# Shaping a nanobody against the phosphocarrier protein HPr

A leucine on a short helix of HPr lies at the centre of this binding site, with a pair of histidines to one side and polar strands to the other. The target, HPr from Oscillospiraceae, belongs to a family that relays phosphate during bacterial sugar uptake. Every structure and binding outcome here is a computed prediction, not a measurement.

Target: MLCTREVTVQVPDGLHHQTAARFIQTANRFTSVVRVVYGDNNVNAKSLLGVLSLSIGAGTRITITADGADAGEALDALEQCLAGA

Starting nanobody: QVQLQESGGGLVQAGGSLRLSCAASGRTDGIAAMGWFRQAPGTEREFVAAILVRSGRTYYADSVKGRFTISIDKAKNTVYLQMNSLKPEDTAVYYCAALRIVSPTRDEEYWGQGTQVTVSS

Predicted complex (target, then binder):
């Protein structure tokens, strides 16, 4: 089941440093294929190098897609990672 | 399509230094990021450092910040990890990784075979 969610990155680190680490750790808990989409790029949300390569700062609006049996739960958890302190 | 070859590992006393190298060869166009990860026996692989090729922006794990420095020679497609003030807990196999972005919907991640770093007390 494919689910899509637009999320604004509200954490002050953006998708960098500790937040990026927590994000990919969270994504890796789920069996769904999870991707982060920003601009022309679409990367594996379970890859730290992939997530860092997008250079996403605070306040950026991104799209997260999840495809699998736990897709909804994955998106809920990942959105929570990005919702500010 | 991308081969990564690590070198520079070895045995060193606590407080010493080592410099790791990772040379990328093959289809190196589109490499967006390179980095180092490490794994000690009985643990999960952990992030050490990364560099974004285009911007030069660097990232470090808290456990190595201030002691390790990542750098890149873009002409040689080679990334380095300068490791200073080494501690026994830095003992691990160090893996080089590279992210190549082929197209907006296709990214490929490559890993080296690893190089052993052993820090004796």
């Amino acid at each position: 089941m494919l689910c899509t969610r637009e999320v604004t990155v509200q954490v002050p680190d953006g998708l960098h440093h500790q937040t990026a680490a927590r994000f990919i750790q969270t994504a890796n808990r789920f069996t769904s294929v999870v991707r982060v989409v920003y601009g022309d790029n679409n990367v594996n949300a379970k890859s730290l190098l992939g997530v860092l390569s997008l250079s996403i700062g605070a306040g950026t609006r991104i799209t997260i897609t999840a495809d699998g049996a736990d897709a909804g739960e994955a998106l809920d958890a990942l959105e929570q990672c990005l919702a500010g302190a | 399509q991308v081969q990564l070859q690590e070198s520079g590992g070895g045995l060193v006393q606590a407080g010493g230094s080592l410099r790791l190298s990772c040379a990328a060869s093959g289809r190196t166009d589109g490499i967006a990021a390179m980095g180092w990860f490490r794994q000690a026996p009985g643990t999960e692989r952990e992030f050490v450092a990364a560099i974004l090729v285009r911007s030069g922006r660097t990232y470090y794990a808290d456990s190595v910040k201030g002691r390790f420095t990542i750098s890149i020679d873009k002409a040689k497609n080679t990334v380095y990890l300068q490791m200073n003030s080494l501690k026994p807990e830095d003992t691990a196999v160090y893996y080089c990784a590279a992210l190549r972005i082929v197209s907006p919907t296709r990214d490929e991640e490559y890993w080296g075979q690893g190089t052993q770093v052993t820090v004796s007390s």

Numbering runs sequentially along each chain and follows no antibody scheme. Initially, the binder's Ala33, Phe37 and Leu99 surround that central leucine, target Leu49. The binder's CDR2 loop meets target His16 and His17, while its CDR3 reaches the strands. Each trial mutates the working design, the best binder so far.

## Trial 1: histidine in place of Arg57, methionine in place of Tyr59

In the binder's CDR2, Arg57 rests on target His16. Tyr59 hydrogen-bonds to that histidine and lies against target His17 and Leu52. With these mutations, predicted affinity falls sharply.

No reliable pose emerges. Methionine lacks tyrosine's ring and hydroxyl, a plausible cost, though either mutation could be responsible.

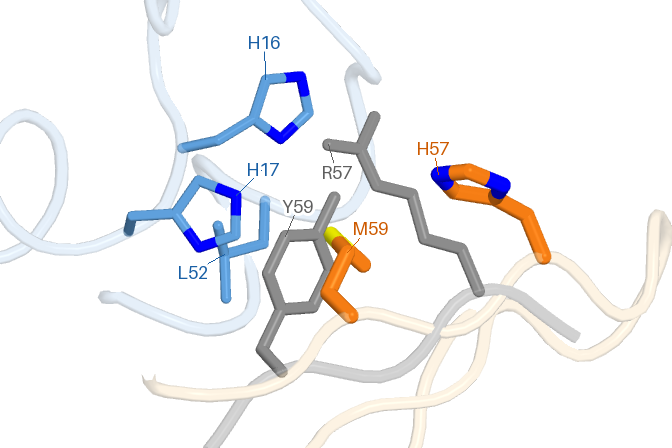
His57 and Met59 near target His16, His17 and Leu52, with old side chains gray, new ones orange and target residues blue. Dashes in these pictures mark polar contacts in a single prediction; the text counts only contacts that most of the models share.

## Trial 2: alanine in place of Leu52, asparagine in place of Arg57

The binder's Leu52, in CDR2, touches the target's own Leu52, and Arg57 touches target His16. Against the working design, predicted binding is equivalent, so neither mutation is kept.

Both smaller residues only graze the target, and Tyr59 loses its hydrogen bond. New contacts, including a hydrogen bond between the two chains' Ser55 residues, may compensate.

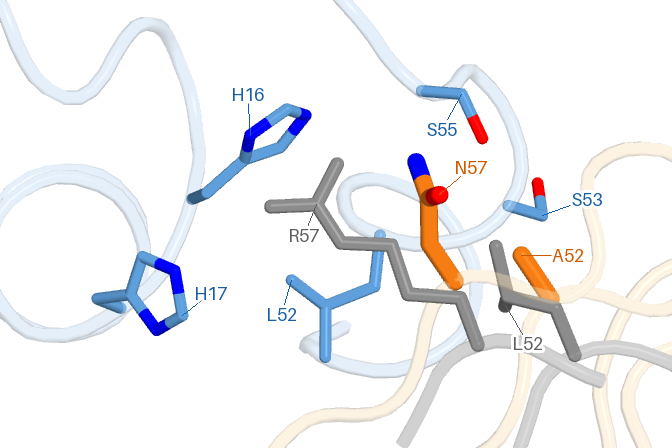
Ala52 and Asn57 near target His16, Leu52, Ser53 and Ser55.

## Trial 3: asparagine in place of Leu99, tyrosine in place of Arg106

In CDR3, Leu99 covers target Leu49 and Gly50, while Arg106 has no lasting contact. The modelled association improves, and both mutations enter the working design.

Asn99 keeps the helix contacts, and Tyr106 brushes target Arg35 and Asn42. Binder Ile101 gains contact with target Asn41 and Val43. Removing a positive charge near target Arg35 may help, but neither mutation is tested alone.

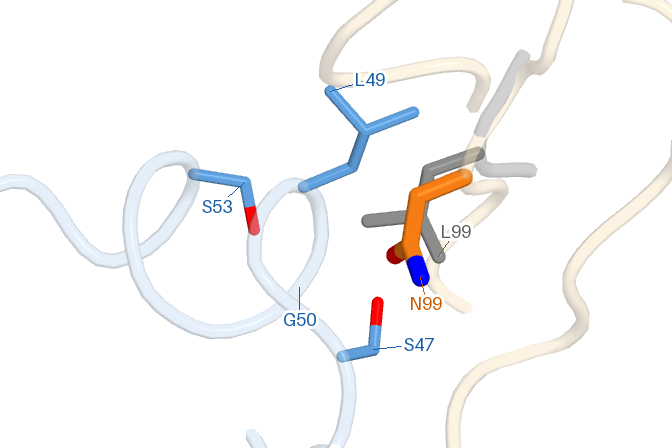
Asn99 in place of leucine, near target Ser47, Leu49, Gly50 and Ser53.

## Trial 4: glutamine in place of Ala97, arginine in place of Pro104

Both are CDR3 positions: Ala97 scarcely reaches target Leu49, and Pro104 now only skims target Asp40 and Asn42. Predicted affinity rises, and both mutations are carried forward.

Gln97 reaches Leu49, and Arg104 lies against Asp40, forming a backbone-to-backbone hydrogen bond. Binder Ser103 also bonds to Asp40 and Tyr106 settles onto target Arg35 and Asn42, although Glu109 releases target Ser47. Replacing proline frees a backbone NH and may let the loop fit better, but the pair shares the credit.

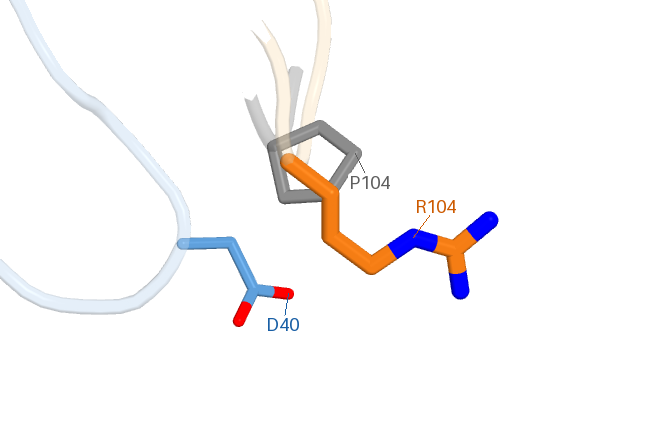
Arg104 in place of proline, beside target Asp40.

## Trial 5: phenylalanine in place of both Asn99 and Asp107

Asn99 touches target Leu49. Asp107, in CDR3, forms a salt bridge with target Arg35, hydrogen-bonds to the backbone of Asn42 and Asn44, and touches Val43. Relative to the working design, predicted binding is much weaker.

Both rings find contacts, Phe99 mainly on the helix and Phe107 on the strands, but the salt bridge and hydrogen bonds of Asp107 disappear. Nonpolar contact probably cannot replace them.

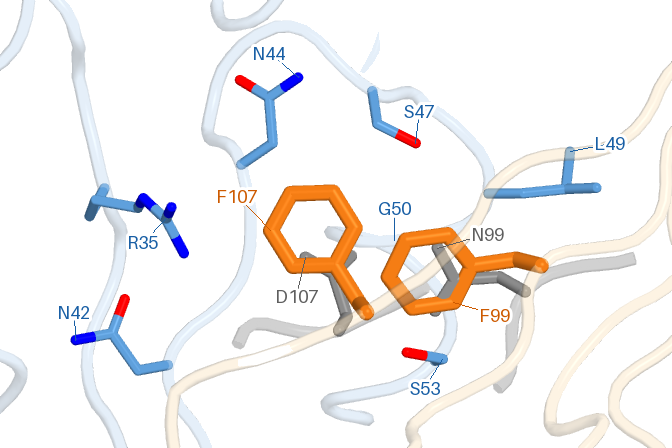
Phe99 and Phe107 near target Arg35, Asn42, Asn44, Leu49 and Gly50.

## Trial 6: valine in place of Leu52, phenylalanine in place of Tyr106

Binder Leu52 meets target Leu52, and Tyr106 lies on target Arg35 and Asn42. With these mutations, the modelled association deteriorates.

Val52 touches target Ser53 instead, while Phe106 keeps both of tyrosine's partners. Valine's branched shape or the missing hydroxyl could matter, but the contacts do not settle which.

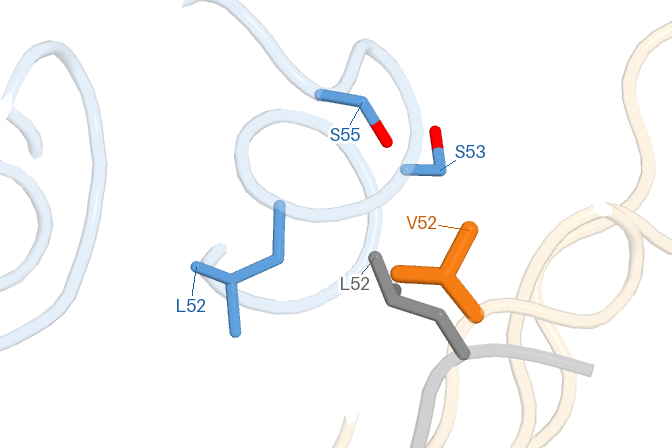
Val52 in place of leucine, near target Leu52, Ser53 and Ser55.

## Trial 7: tyrosine in place of Ala32

Ala32, in CDR1, makes only glancing contact with target Ser53. Through this single mutation, predicted affinity drops steeply.

Tyr32 presses on target Gly50 and Ser53, while binder Phe37 leaves target Leu49 and Arg57 loses both target histidines. The large ring probably pushes the binder out of its seat.

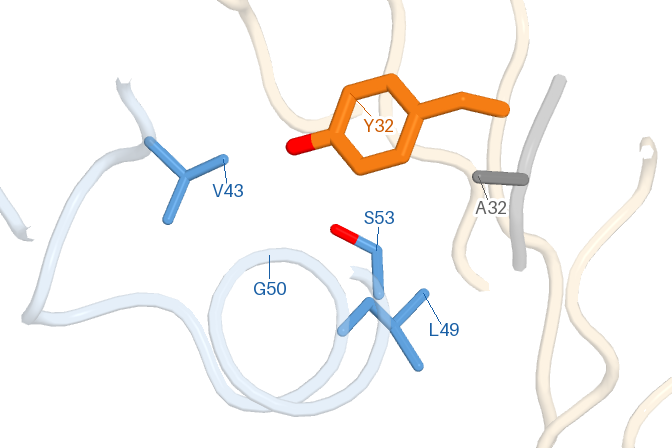
Tyr32 in place of alanine, near target Val43, Leu49, Gly50 and Ser53.

## Trial 8: arginine in place of Tyr59, valine in place of Tyr106

Tyr59 contacts the target's histidines and Leu52, and Tyr106 its Arg35 and Asn42. Compared with the working design, predicted binding is far weaker.

The pose shifts. Arg59 still hydrogen-bonds to target His16 but misses His17, and Val106 retains only a backbone-mediated bond to Arg35. The flat rings may hold the orientation in a way these hydrogen bonds cannot.

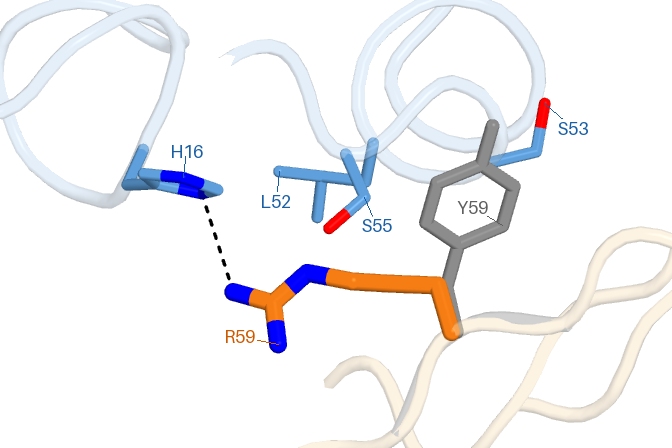
Arg59 near target His16, Leu52, Ser53 and Ser55, with the old binder laid onto the new pose.

## Trial 9: glycine in place of Ala32, glutamine in place of Asp107

Ala32 grazes target Ser53, while Asp107 ties into target Arg35 and the neighbouring strand. The modelled association deteriorates badly.

Gly32 still grazes Ser53, but Gln107 has no stable partner, and binder Ser103 and Arg104 lose their bonds to target Asp40. Loss of the short, charged anchor is the likelier cause, though glycine could also loosen CDR1.

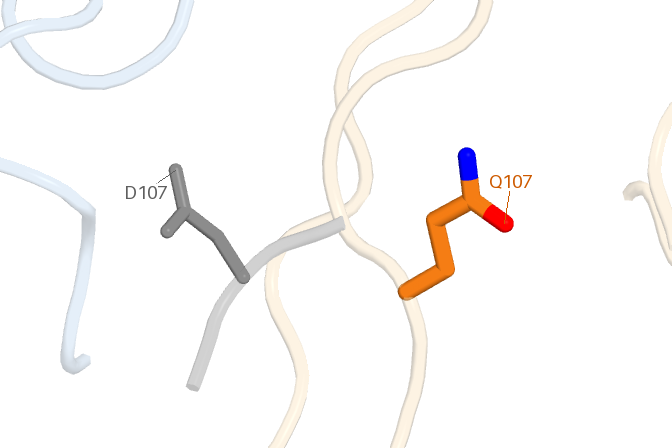
Gln107 in place of aspartate, with the old binder laid onto the new pose and no target residue close enough to draw.

## Trial 10: serine in place of Asn99, asparagine in place of Ser103

Asn99 rests on target Leu49, and Ser103, in CDR3, hydrogen-bonds to target Asp40. With this pair, predicted affinity falls a long way.

Ser99 still touches Leu49, whereas Asn103 loses steady contact. Asparagine may fit poorly where a small hydroxyl meets the carboxylate, although serine's share in the loss is unknown.

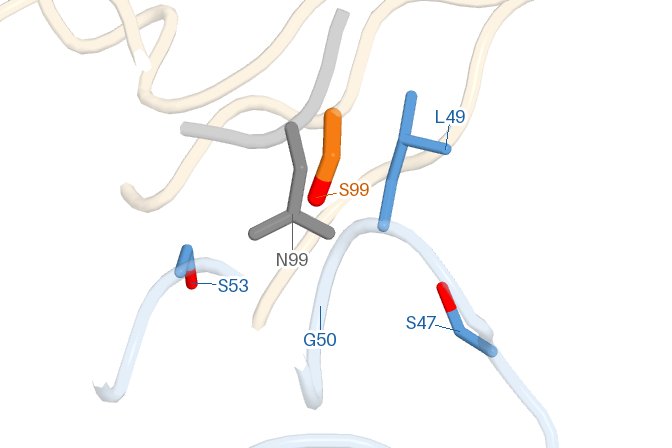
Ser99 in place of asparagine, near target Ser47, Leu49, Gly50 and Ser53.

## Trial 11: glutamine in place of Ala32

Binder Ala32 sits just within reach of target Ser53. Set against the working design, predicted binding is much weaker.

Gln32 gains a hydrogen bond to Ser53, but binder Phe37 leaves target Leu49, and Ile101 leaves target Asn41 and Val43. As with tyrosine, extra bulk here seems to buy a local contact at the expense of the wider fit.

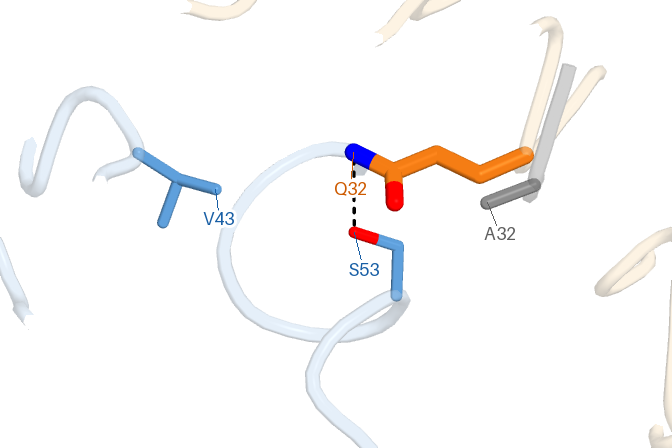
Gln32 in place of alanine, near target Val43 and Ser53.

## Trial 12: leucine in place of Ile101

Ile101, in CDR3, sits among target Asn41, Val43 and Ser53, between strand and helix. The modelled association improves, and leucine joins the working design.

Leu101 keeps Asn41 and Ser53 but gives up Val43. Binder Ala33 now touches target Ser53, and Asn99 hydrogen-bonds to it. Moving the side chain's branch away from the backbone probably lets the neighbouring residues settle closer to the helix.

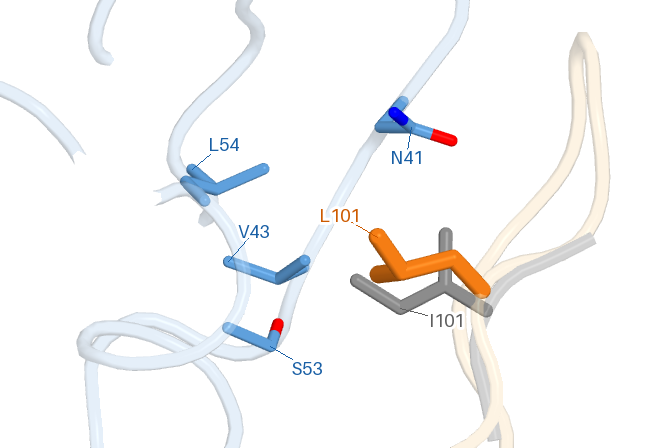
Leu101 in place of isoleucine, near target Asn41, Val43, Ser53 and Leu54.

## Trial 13: alanine in place of Gln97, glycine in place of Tyr106

Gln97 touches target Leu49, and Tyr106 covers target Arg35 and Asn42. With these mutations, predicted affinity falls.

Both replacements hardly reach those partners, and the hydrogen bonds from binder Asn99 and Ser103 vanish. Trimming the two side chains probably removes support from CDR3.

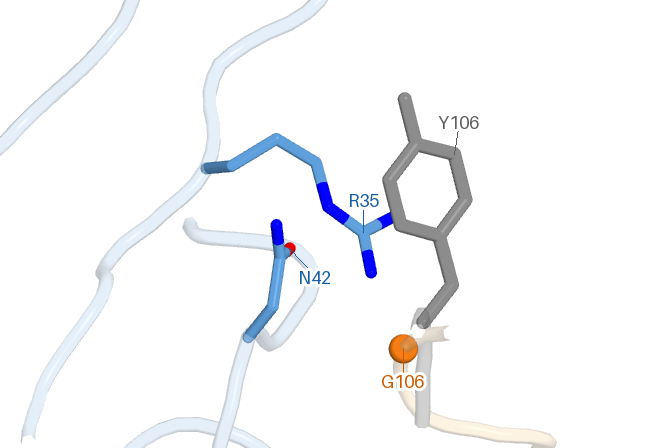
Gly106 in place of tyrosine, near target Arg35 and Asn42.

## Trial 14: phenylalanine in place of Gly35, methionine in place of Arg57

Binder Gly35, in CDR1, lies at the fringe of target Leu49, and Arg57 now hydrogen-bonds to target His16 and His17. Beside the working design, predicted binding is far weaker.

No dependable pose is found. Methionine cannot make arginine's hydrogen bonds, but given the tolerance of Asn57 in trial 2, crowding by Phe35 seems the stronger suspect.

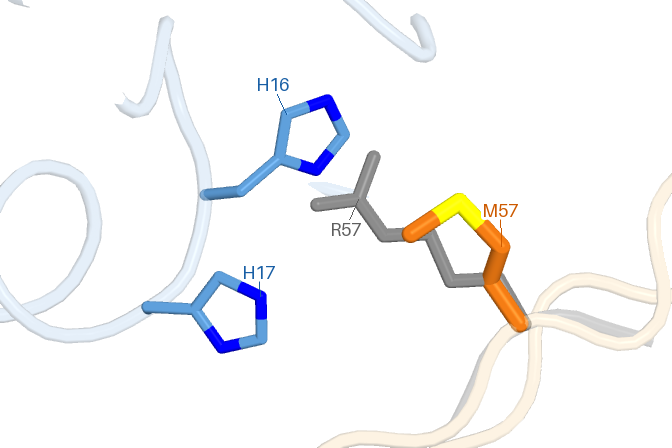
Met57 near target His16 and His17, with the variant laid onto the earlier design's pose.

## Trial 15: histidine in place of Leu101, asparagine in place of Val102

Leu101 touches target Asn41 and Ser53, while its neighbour Val102 skims target Asp40 and Asn41. The modelled association seems to hold, and the working design is unchanged.

His101 hydrogen-bonds to both of leucine's polar partners, and Asn102 stays peripheral. The new bonds may be offset by the cost of shedding water, or by binder Phe37 leaving target Leu49.

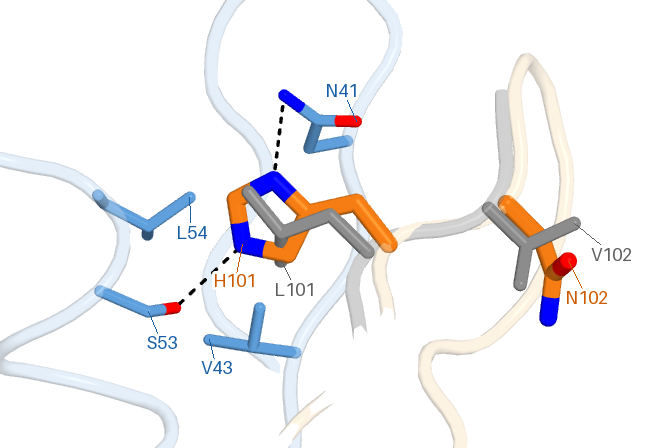
His101 and Asn102 near target Asn41, Val43, Ser53 and Leu54.

## Trial 16: tyrosine in place of Ala33, aspartate in place of Tyr59

Ala33, in CDR1, fits against target Leu49 and Ser53, and Tyr59 against the target's histidines and Leu52. With this pair, predicted affinity falls sharply.

The complex has no trustworthy pose. Tyr33 probably crowds the helix, while Asp59 cannot cover the surface that the ring does. Either might suffice.

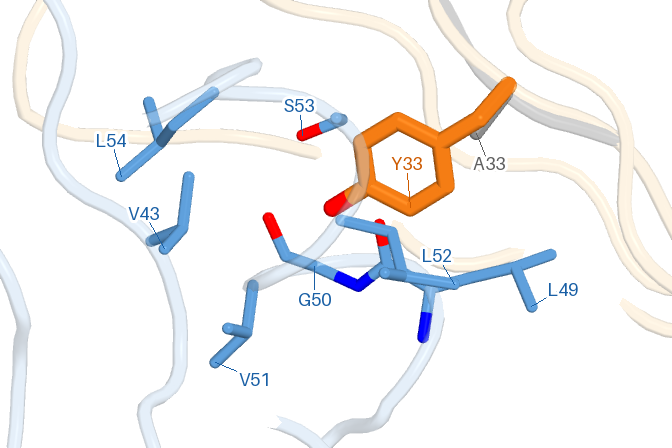
Tyr33 near target Leu49, Gly50, Leu52 and Ser53, with the variant laid onto the earlier design's pose.

## Trial 17: asparagine in place of Leu52, threonine in place of Ser103

Binder Leu52 touches target Leu52, and Ser103 bonds to target Asp40. Against the working design, predicted binding is about equal, and neither mutation is adopted.

Asn52 hydrogen-bonds to target Ser55 and the backbone of target Leu52, apparently a fair trade for nonpolar contact. Thr103 touches Asp40 without the hydrogen bond, so that bond by itself appears dispensable.

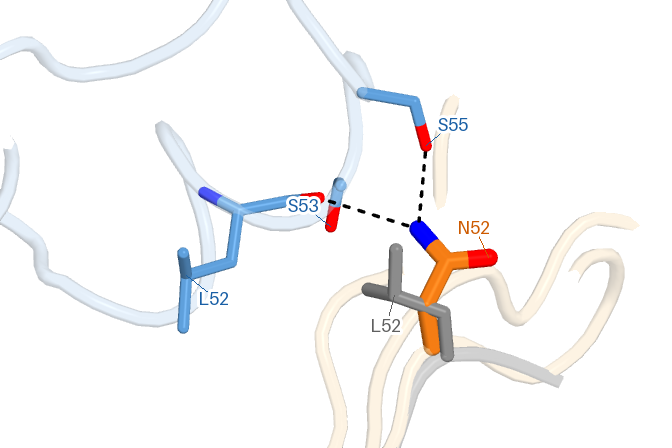
Asn52 in place of leucine, near target Leu52, Ser53 and Ser55.

## Trial 18: histidine in place of Gly35

Binder Gly35 only just meets target Leu49. With this mutation, the modelled association deteriorates severely.

No convincing pose remains. Together with the phenylalanine variant, this suggests that glycine leaves room that a ring would block, either for Leu49 or for the binder residues around it.

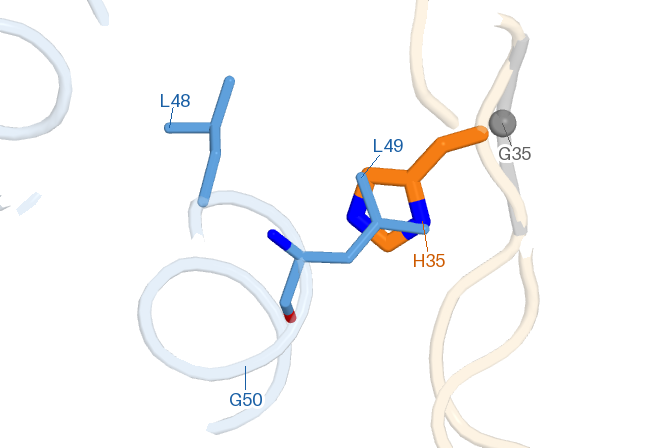
His35 near target Leu48, Leu49 and Gly50, with the variant laid onto the earlier design's pose.

## The final design

The best design comes from trial 12 and carries five CDR3 mutations: Gln97, Asn99, Leu101, Arg104 and Tyr106. It is predicted to bind far better than the starting nanobody, with a confidently modelled interface.

Final nanobody: QVQLQESGGGLVQAGGSLRLSCAASGRTDGIAAMGWFRQAPGTEREFVAAILVRSGRTYYADSVKGRFTISIDKAKNTVYLQMNSLKPEDTAVYYCQANRLVSRTYDEEYWGQGTQVTVSS

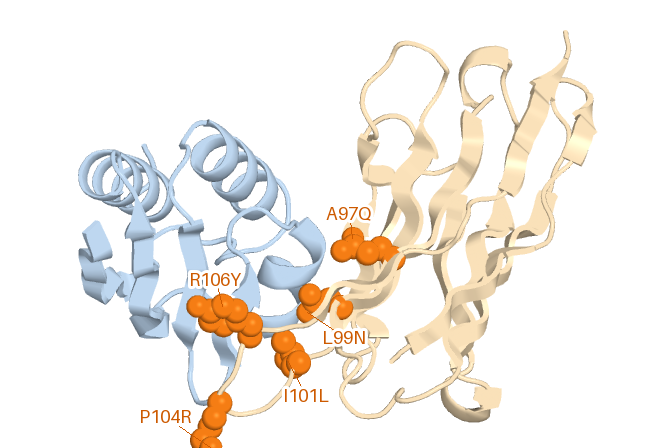
The final complex, with the target pale blue, the binder pale orange and the side chains that differ from the start as orange spheres.

## What this target wants from a binder

At the helix, the predictions favor a close fit with room for target Leu49. Binder Ala33, Phe37, Gln97 and Asn99 surround it, and Phe47 covers target Leu48. Binder positions 32 and 35, and probably 33, are best kept small. Leucine is preferred to isoleucine at 101, where histidine also appears tolerable.

Along the strands, they favor Asp107 for pairing with target Arg35 and the nearby backbone, with Tyr106 alongside. Arg104 and a small hydroxyl-bearing residue at 103 suit target Asp40. At the target's histidines they favor Tyr59, while binder positions 52 and 57 allow some substitutions. These preferences rest on paired mutations and are less certain.

The changes to avoid are added bulk facing the helix in CDR1, loss of the aspartate at 107 and loss of the ring at 59. An extra contact is of little predicted value if it unseats the rest of the interface.